# Point mutations in a minibinder against a CENP-V/GFA domain-containing protein

The binder covers a mixed surface of strands and loops on a CENP-V/GFA domain-containing protein from Chaetothyriales. The strands present hydrophobic side chains, a few polar ones and a lysine, while loops from the middle and both ends of the chain complete the site.

Target sequence: MSTSQETQSGNGLQQDRGDSGRCLCSAVTFNVTGPPIYNVICHCVNCKGMWFRVNRRLTLISNYGRRQGGSMFHTASIFLKSQYTLHTGSESITIYDDHETQSGVSLRRGFCKVCGSKISALTPLNENIISVPAGILERAGLDWSPQKEQFCSFKARWIPEFGKDLVAQRFVKGPFGEEVIEGEGELK

Starting sequence of the helical, 67-residue minibinder: SIEEFFKRGERVLQENRHKSYRELERVLNKFVHEFAEEKGLDLEVVQHQGILLELTVNRIIEEQEAQ

In silico complex, binder last:
Amino acid sequence: MSTSQETQSGNGLQQDRGDSGRCLCSAVTFNVTGPPIYNVICHCVNCKGMWFRVNRRLTLISNYGRRQGGSMFHTASIFLKSQYTLHTGSESITIYDDHETQSGVSLRRGFCKVCGSKISALTPLNENIISVPAGILERAGLDWSPQKEQFCSFKARWIPEFGKDLVAQRFVKGPFGEEVIEGEGELK
Amino acid sequence: SIEEFFKRGERVLQENRHKSYRELERVLNKFVHEFAEEKGLDLEVVQHQGILLELTVNRIIEEQEAQ
């Protein structure tokens, strides 16, 4: 109700905004201050791609990301940990340590043990950030927009192109990788 | 070496502070790849650290909008 007609910045992030979130059952609650570092759409089968190296061999990791989420793509906001405050439910969060990563470094996925909602994802590759599923942020239906789209090579064919003005970068694979040539800013 | 990464990354982005968000993202992407190659570092590690340089990009964009 109090949302005003603010001018959106050139990166699409709402300035000076905070948000709050909760799992489905409200056993876990948290807030974030300020805007995310960026918002992302990911079409990955898992967070690191389809192939891992295990003892110098390539190993196909099929559909793990889709199986974990039960969705054909994921949305998330990336925050600094310093922006994130867990208020309730630390004892209700179950951590799944995914050791089947390309580097052997575990990816820590948090879930509410009461209702199953995804809460967070953390990587030791950057201990300063936390990934928060967009769907549990209270403002996600109001003013959330993605800045990046990752693993576009795995996007299911029935999913249309998201709005041209919303996504600044589309990557074939993970972050900072090869960009999709068909991007609005890349072609004619 | 991590301190060097952020100092050089900040400088490169500030040198390009007049560019659009999309152009700044490409500058950052290029820097991340070049730094990893120059230092012989695992690109995935450098890419994840590069997420923190997005804060500089965001600040530059805020400053452009304040003009």

All structures and binding changes described here come from computational prediction, not measurement. Each mutant is compared with the parent sequence, the best design at that point, and only improvements are carried forward.

## Glu44Asp

With Glu44Asp, predicted binding comes out about equal to that of the parent sequence. Glu44, in the binder's third helix, rests against target Leu125, whereas the shorter aspartate only grazes Leu125 and Ser103. The lost packing seems to matter little.

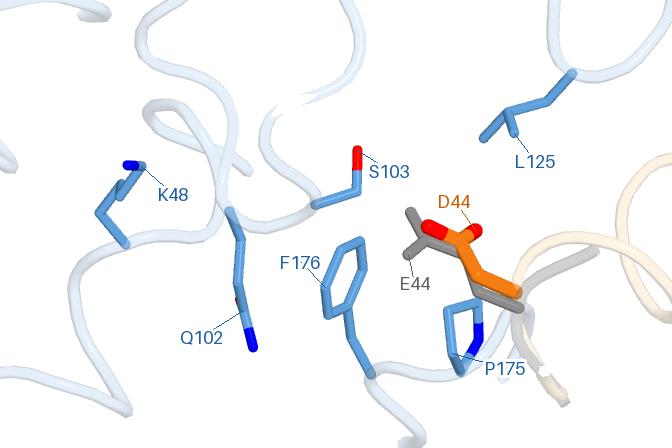
Glu44Asp near target Ser103 and Leu125, with the old side chain gray, the new one orange and target residues blue. Dashes in these pictures mark polar contacts in a single prediction; only those that persist from model to model count as bonds in the text.

## Ile51Asn

Should the binder carry Ile51Asn, its affinity is predicted to fall sharply. Ile51, in helix 3, nestles against target Ile37, Tyr38 and Ile129. The mutant cannot be placed reliably on the target, so its contacts are unknown, but a polar amide is presumably costly to bury in this hydrophobic patch.

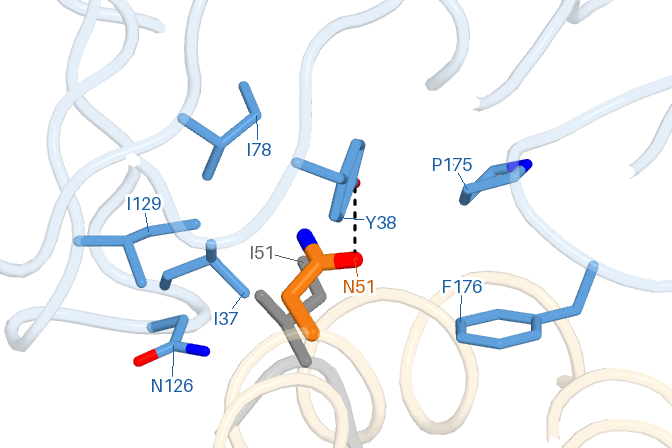
Ile51Asn with target Ile37, Tyr38 and Ile129.

## Leu55Gln

Computed against the parent sequence, Leu55Gln is negative for binding. Leu55, a turn further along helix 3, touches target Ile37 and Leu80, and glutamine retains only Leu80. These nonpolar strand residues appear to prefer a nonpolar partner.

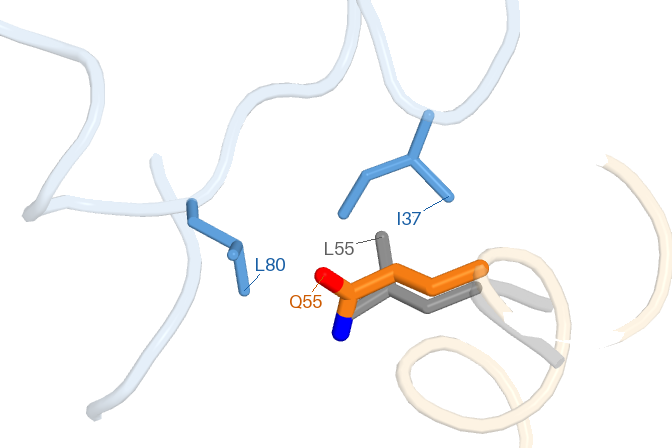
Leu55Gln with target Ile37 and Leu80.

## Gly50Ile

All told, the Gly50Ile mutant is predicted to bind more weakly. Gly50 in helix 3 scarcely reaches target Phe176. Isoleucine meets that residue, but binder Leu28 and Asn29 lose their packing against it, and binder His33 loses its hydrogen bond to the Phe176 backbone. The added bulk may push this loop away from helix 2.

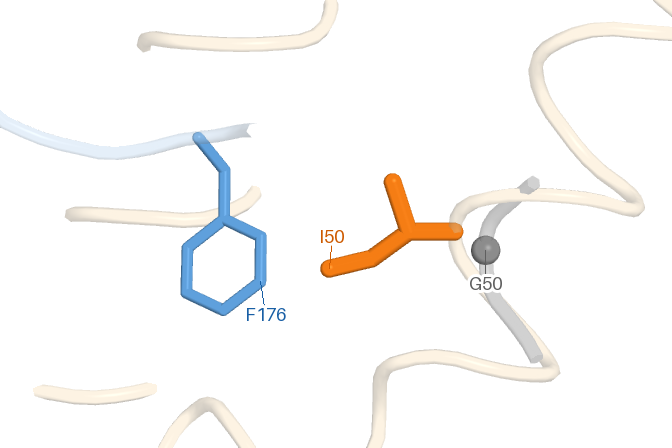
Gly50Ile beside target Phe176.

## His48Tyr

The His48Tyr mutant is one to keep: it is predicted to bind better and becomes the parent sequence. His48 in helix 3 lies against target Leu125 and hydrogen-bonds through its own backbone to target Asn126. Tyrosine preserves these contacts and also reaches target Thr123, suggesting that the larger ring covers this surface more fully.

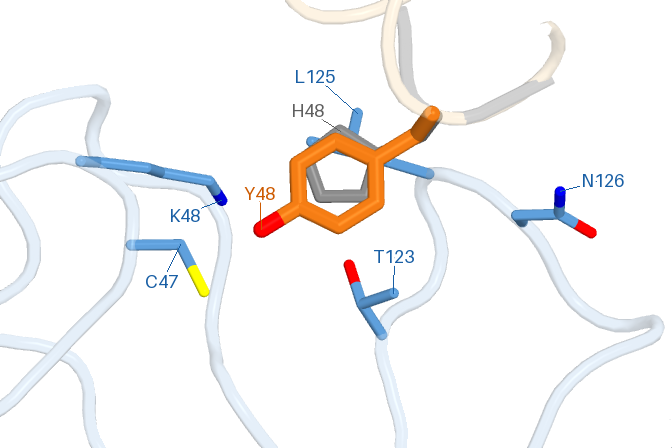
His48Tyr with target Thr123, Leu125 and Asn126.

## Leu55Val

The Leu55Val mutant is expected to bind about as well as the parent sequence. Like leucine, valine touches both Ile37 and Leu80 of the target. Set beside the glutamine result, this suggests that hydrophobicity matters more than length here.

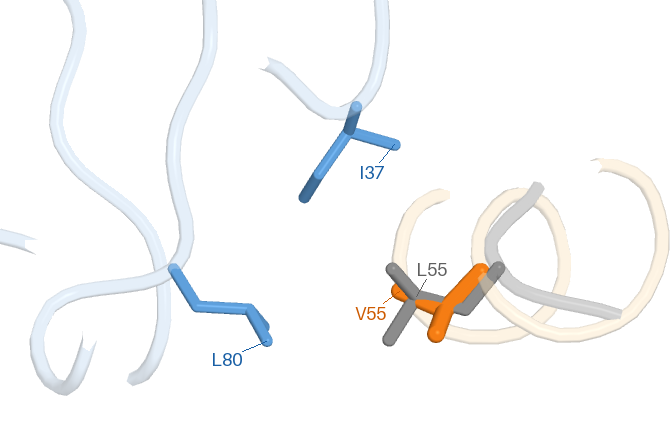
Leu55Val with target Ile37 and Leu80.

## Glu62Asp

With Glu62Asp, modelled binding is essentially unchanged. Glu62, late in helix 3, leans on target Gln15, while aspartate finds no lasting partner. This loop contact appears dispensable.

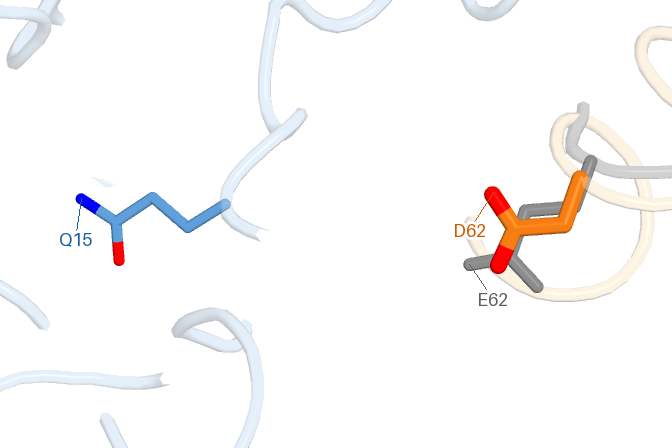
Glu62Asp near target Gln15.

## Val45Tyr

Should the binder carry Val45Tyr, its predicted affinity rises, and the mutation joins His48Tyr in the parent sequence. Val45, early in helix 3, only brushes target Leu125, whereas tyrosine settles against it. Covering the leucine with an aromatic side chain plausibly outweighs the loss of contact between binder His33 and target Gly177.

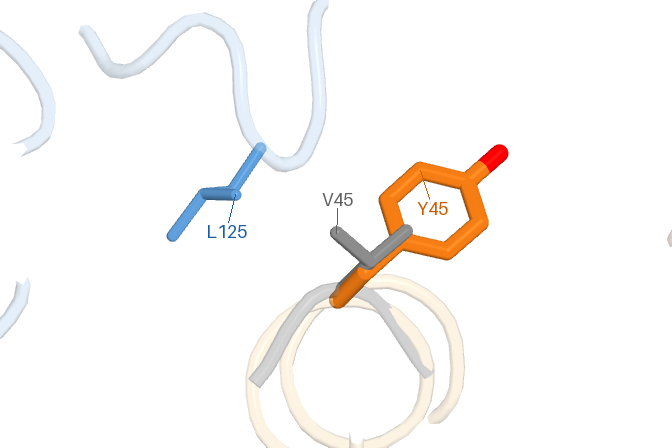
Val45Tyr beside target Leu125.

## Arg26Glu

Relative to the parent sequence, the computed effect of Arg26Glu is neutral. Arg26 in helix 2 forms a salt bridge with target Glu179 in the starting design, but by now only skims Glu179 and Gln169, as does glutamate. Such loose contact may explain why charge reversal is tolerated. Elsewhere, binder Asn29 gains a hydrogen bond to the target's Gly177 backbone and binder Ile51 meets target Pro175, while binder His33 loses its bond to the target's Phe176 backbone.

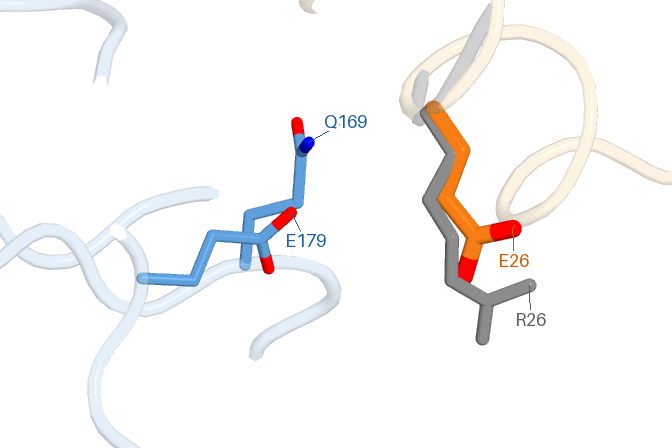
Arg26Glu near target Gln169 and Glu179.

## Asn58His

Overall, the Asn58His mutant is modelled as a weaker binder. Asn58 in helix 3 hydrogen-bonds to target Asn11 and the backbone of target Ile37. Histidine keeps these bonds and adds packing against target Asn11, Leu13 and Ile37, although binder Tyr21 parts from target Gln147. The contacts do not clearly explain the decline.

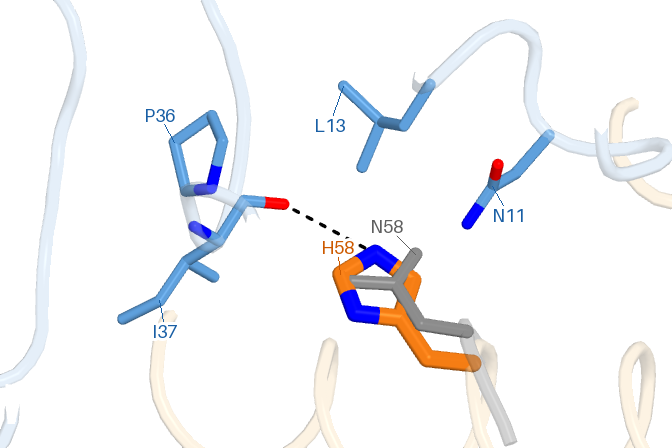
Asn58His with target Asn11, Leu13 and Ile37.

## Glu65Ala

The Glu65Ala mutant brings no predicted gain or loss. Glu65, near the end of helix 3, touches target Ser9 and hydrogen-bonds to the backbone of target Gly10. Alanine makes no persistent contact, so these peripheral interactions probably contribute little.

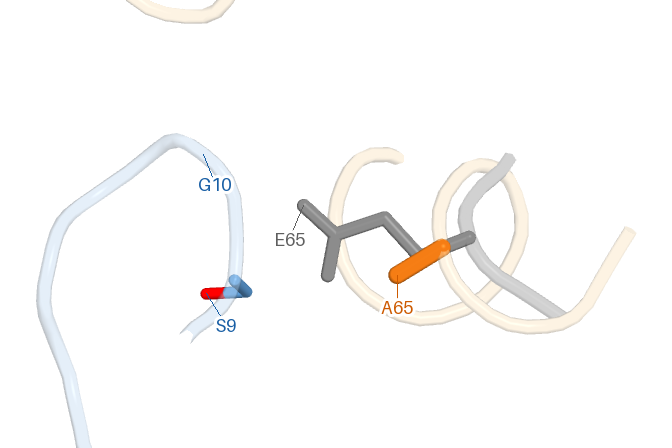
Glu65Ala near target Ser9 and Gly10.

## Asn58Asp

The Asn58Asp mutant is expected to bind less well than the parent sequence. Aspartate retains the hydrogen bond to target Asn11 but loses the one to the target's Ile37 backbone. A likely reason is that a carboxylate, unlike an amide, cannot donate a hydrogen bond, although histidine shows that keeping the bond is not sufficient.

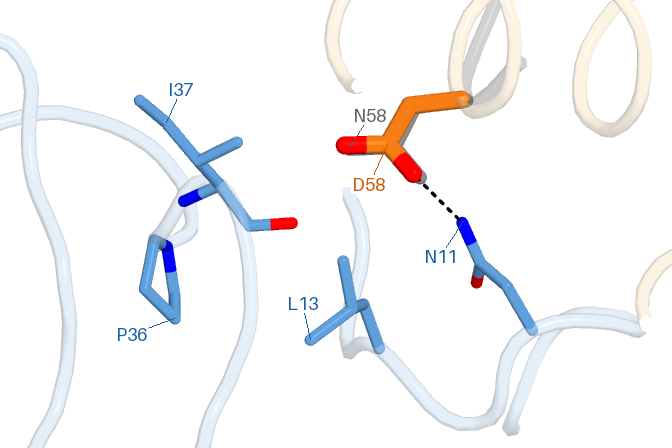
Asn58Asp with target Asn11 and Ile37.

## Glu54Gln

With Glu54Gln, predicted binding comes out weaker than for the parent sequence. Glu54 in helix 3 forms a salt bridge with target Lys148 and lies against target Ile37, Tyr38 and Phe176. Glutamine keeps only a hydrogen bond to Lys148 and the Ile37 contact. Binder Tyr21 also separates from target Asn11 and Gln147, and binder Arg22 loses its packing against target Ala168. The charge pair may therefore help seat both helices.

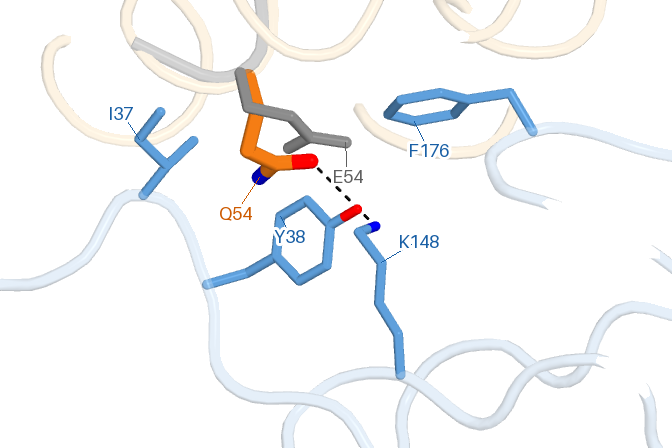
Glu54Gln with target Ile37, Tyr38, Lys148 and Phe176.

## Glu25Leu

Should the binder carry Glu25Leu, its affinity is predicted to rise, and this mutant becomes the parent sequence. Glu25 in helix 2 forms its own salt bridge with target Lys148 and touches target Gln169; leucine keeps only the latter contact. Target Phe176 exchanges binder Leu28 and Asn29 for Tyr48 and Ile51, binder Ile61 reaches target Ser9, and binder Arg22 loses its bond to the target's Ala168 backbone. The gain may come from closer packing along helix 3, with binder Glu54 still pairing with the lysine.

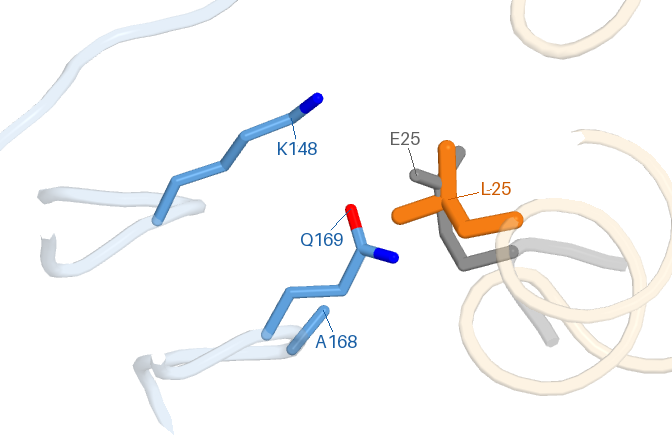
Glu25Leu with target Lys148, Ala168 and Gln169.

## Leu55Val in the Leu25 background

Computed against the updated parent sequence, Leu55Val is again neutral for binding. Valine maintains leucine's contacts with target Ile37 and Leu80, so the smaller hydrophobic residue still seems adequate. Leucine stays.

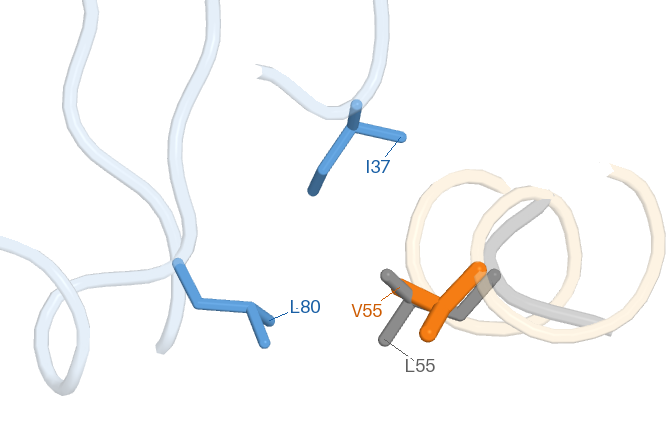
Leu55Val beside target Ile37 and Leu80.

## Gln47Met

On balance, the Gln47Met mutant has weaker predicted binding. Either residue at this helix 3 position touches target Phe176. With methionine, however, Phe176 leaves binder Tyr48 and Ile51 and returns to Leu28 and Asn29. Asn29 also bonds to the target's Gly177 backbone, and binder Ile61 loses target Ser9. This reverses much of the rearrangement seen with Glu25Leu, which may account for the decline.

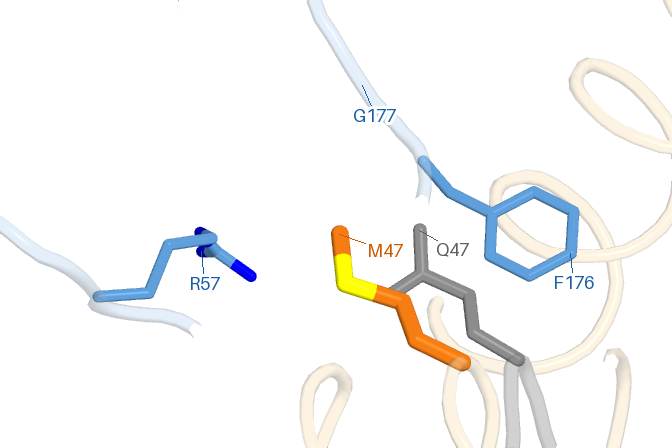
Gln47Met with target Phe176 and Gly177.

## Tyr45Asp

The Tyr45Asp mutant is one to drop, with far weaker predicted binding. Tyrosine rests on target Leu125, but aspartate holds no stable contact. Binder Glu44 also loses Leu125, and binder Tyr48 and Ile51 lose target Phe176. New contacts from binder Tyr21, Arg22 and Leu25 to target Gly10, Ala168 and Gln169, respectively, evidently do not compensate. A short, charged side chain seems poorly matched to the leucine.

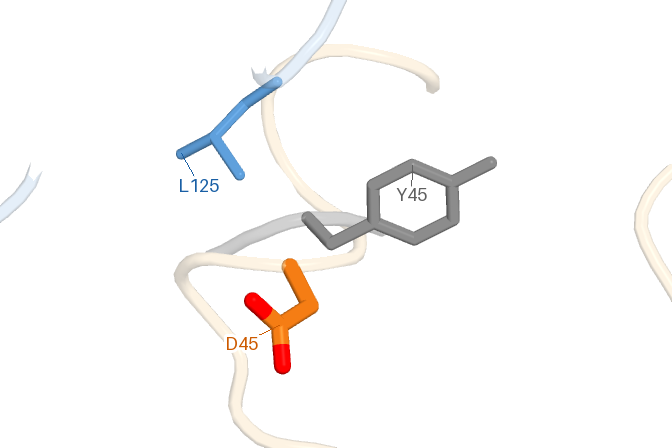
Tyr45Asp near target Leu125.

## Asn58Asp in the Leu25 background

The Asn58Asp mutant is again expected to bind worse than the parent sequence. The bond to target Asn11 survives, that to the target's Ile37 backbone disappears, and binder Ile61 now loses target Ser9 as well. The repeated result supports a role for asparagine as a hydrogen-bond donor.

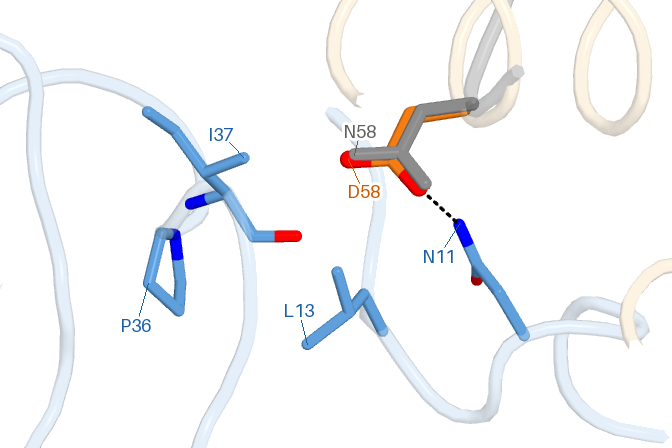
Asn58Asp beside target Asn11 and Ile37.

## The design carrying Glu25Leu, Val45Tyr and His48Tyr

The best design combines Glu25Leu, Val45Tyr and His48Tyr. It is predicted to bind far better than the starting design, and its interface is modelled with confidence.

Final sequence: SIEEFFKRGERVLQENRHKSYRELLRVLNKFVHEFAEEKGLDLEYVQYQGILLELTVNRIIEEQEAQ

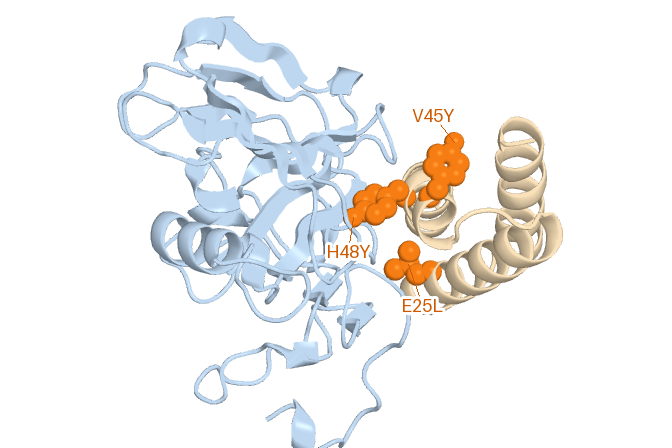
The final complex, with the target pale blue, the binder pale orange and the side chains of binder Leu25, Tyr45 and Tyr48 as orange spheres.

The predictions favor an interface carried mainly by helix 3. At its centre, hydrophobic Ile51 faces target Ile37, Tyr38, Ile129 and Phe176, while leucine or valine at position 55 covers target Ile37 and Leu80. Tyrosines at positions 45 and 48 suit the surface around target Leu125. The preferred polar partners are a negatively charged Glu54 for target Lys148, and Asn58 for target Asn11 and the Ile37 backbone. In helix 2, leucine is favored over glutamate at position 25, even at the cost of a salt bridge.

Binder positions 26, 44, 62 and 65 each tolerate the substitution tried. The predictions disfavor polar amides at 51 and 55, aspartate at 45, glutamine at 54, and histidine or aspartate at 58. Near target Phe176, they favor keeping binder Gly50 and Gln47, since isoleucine and methionine, respectively, disturb the way other binder residues meet that ring.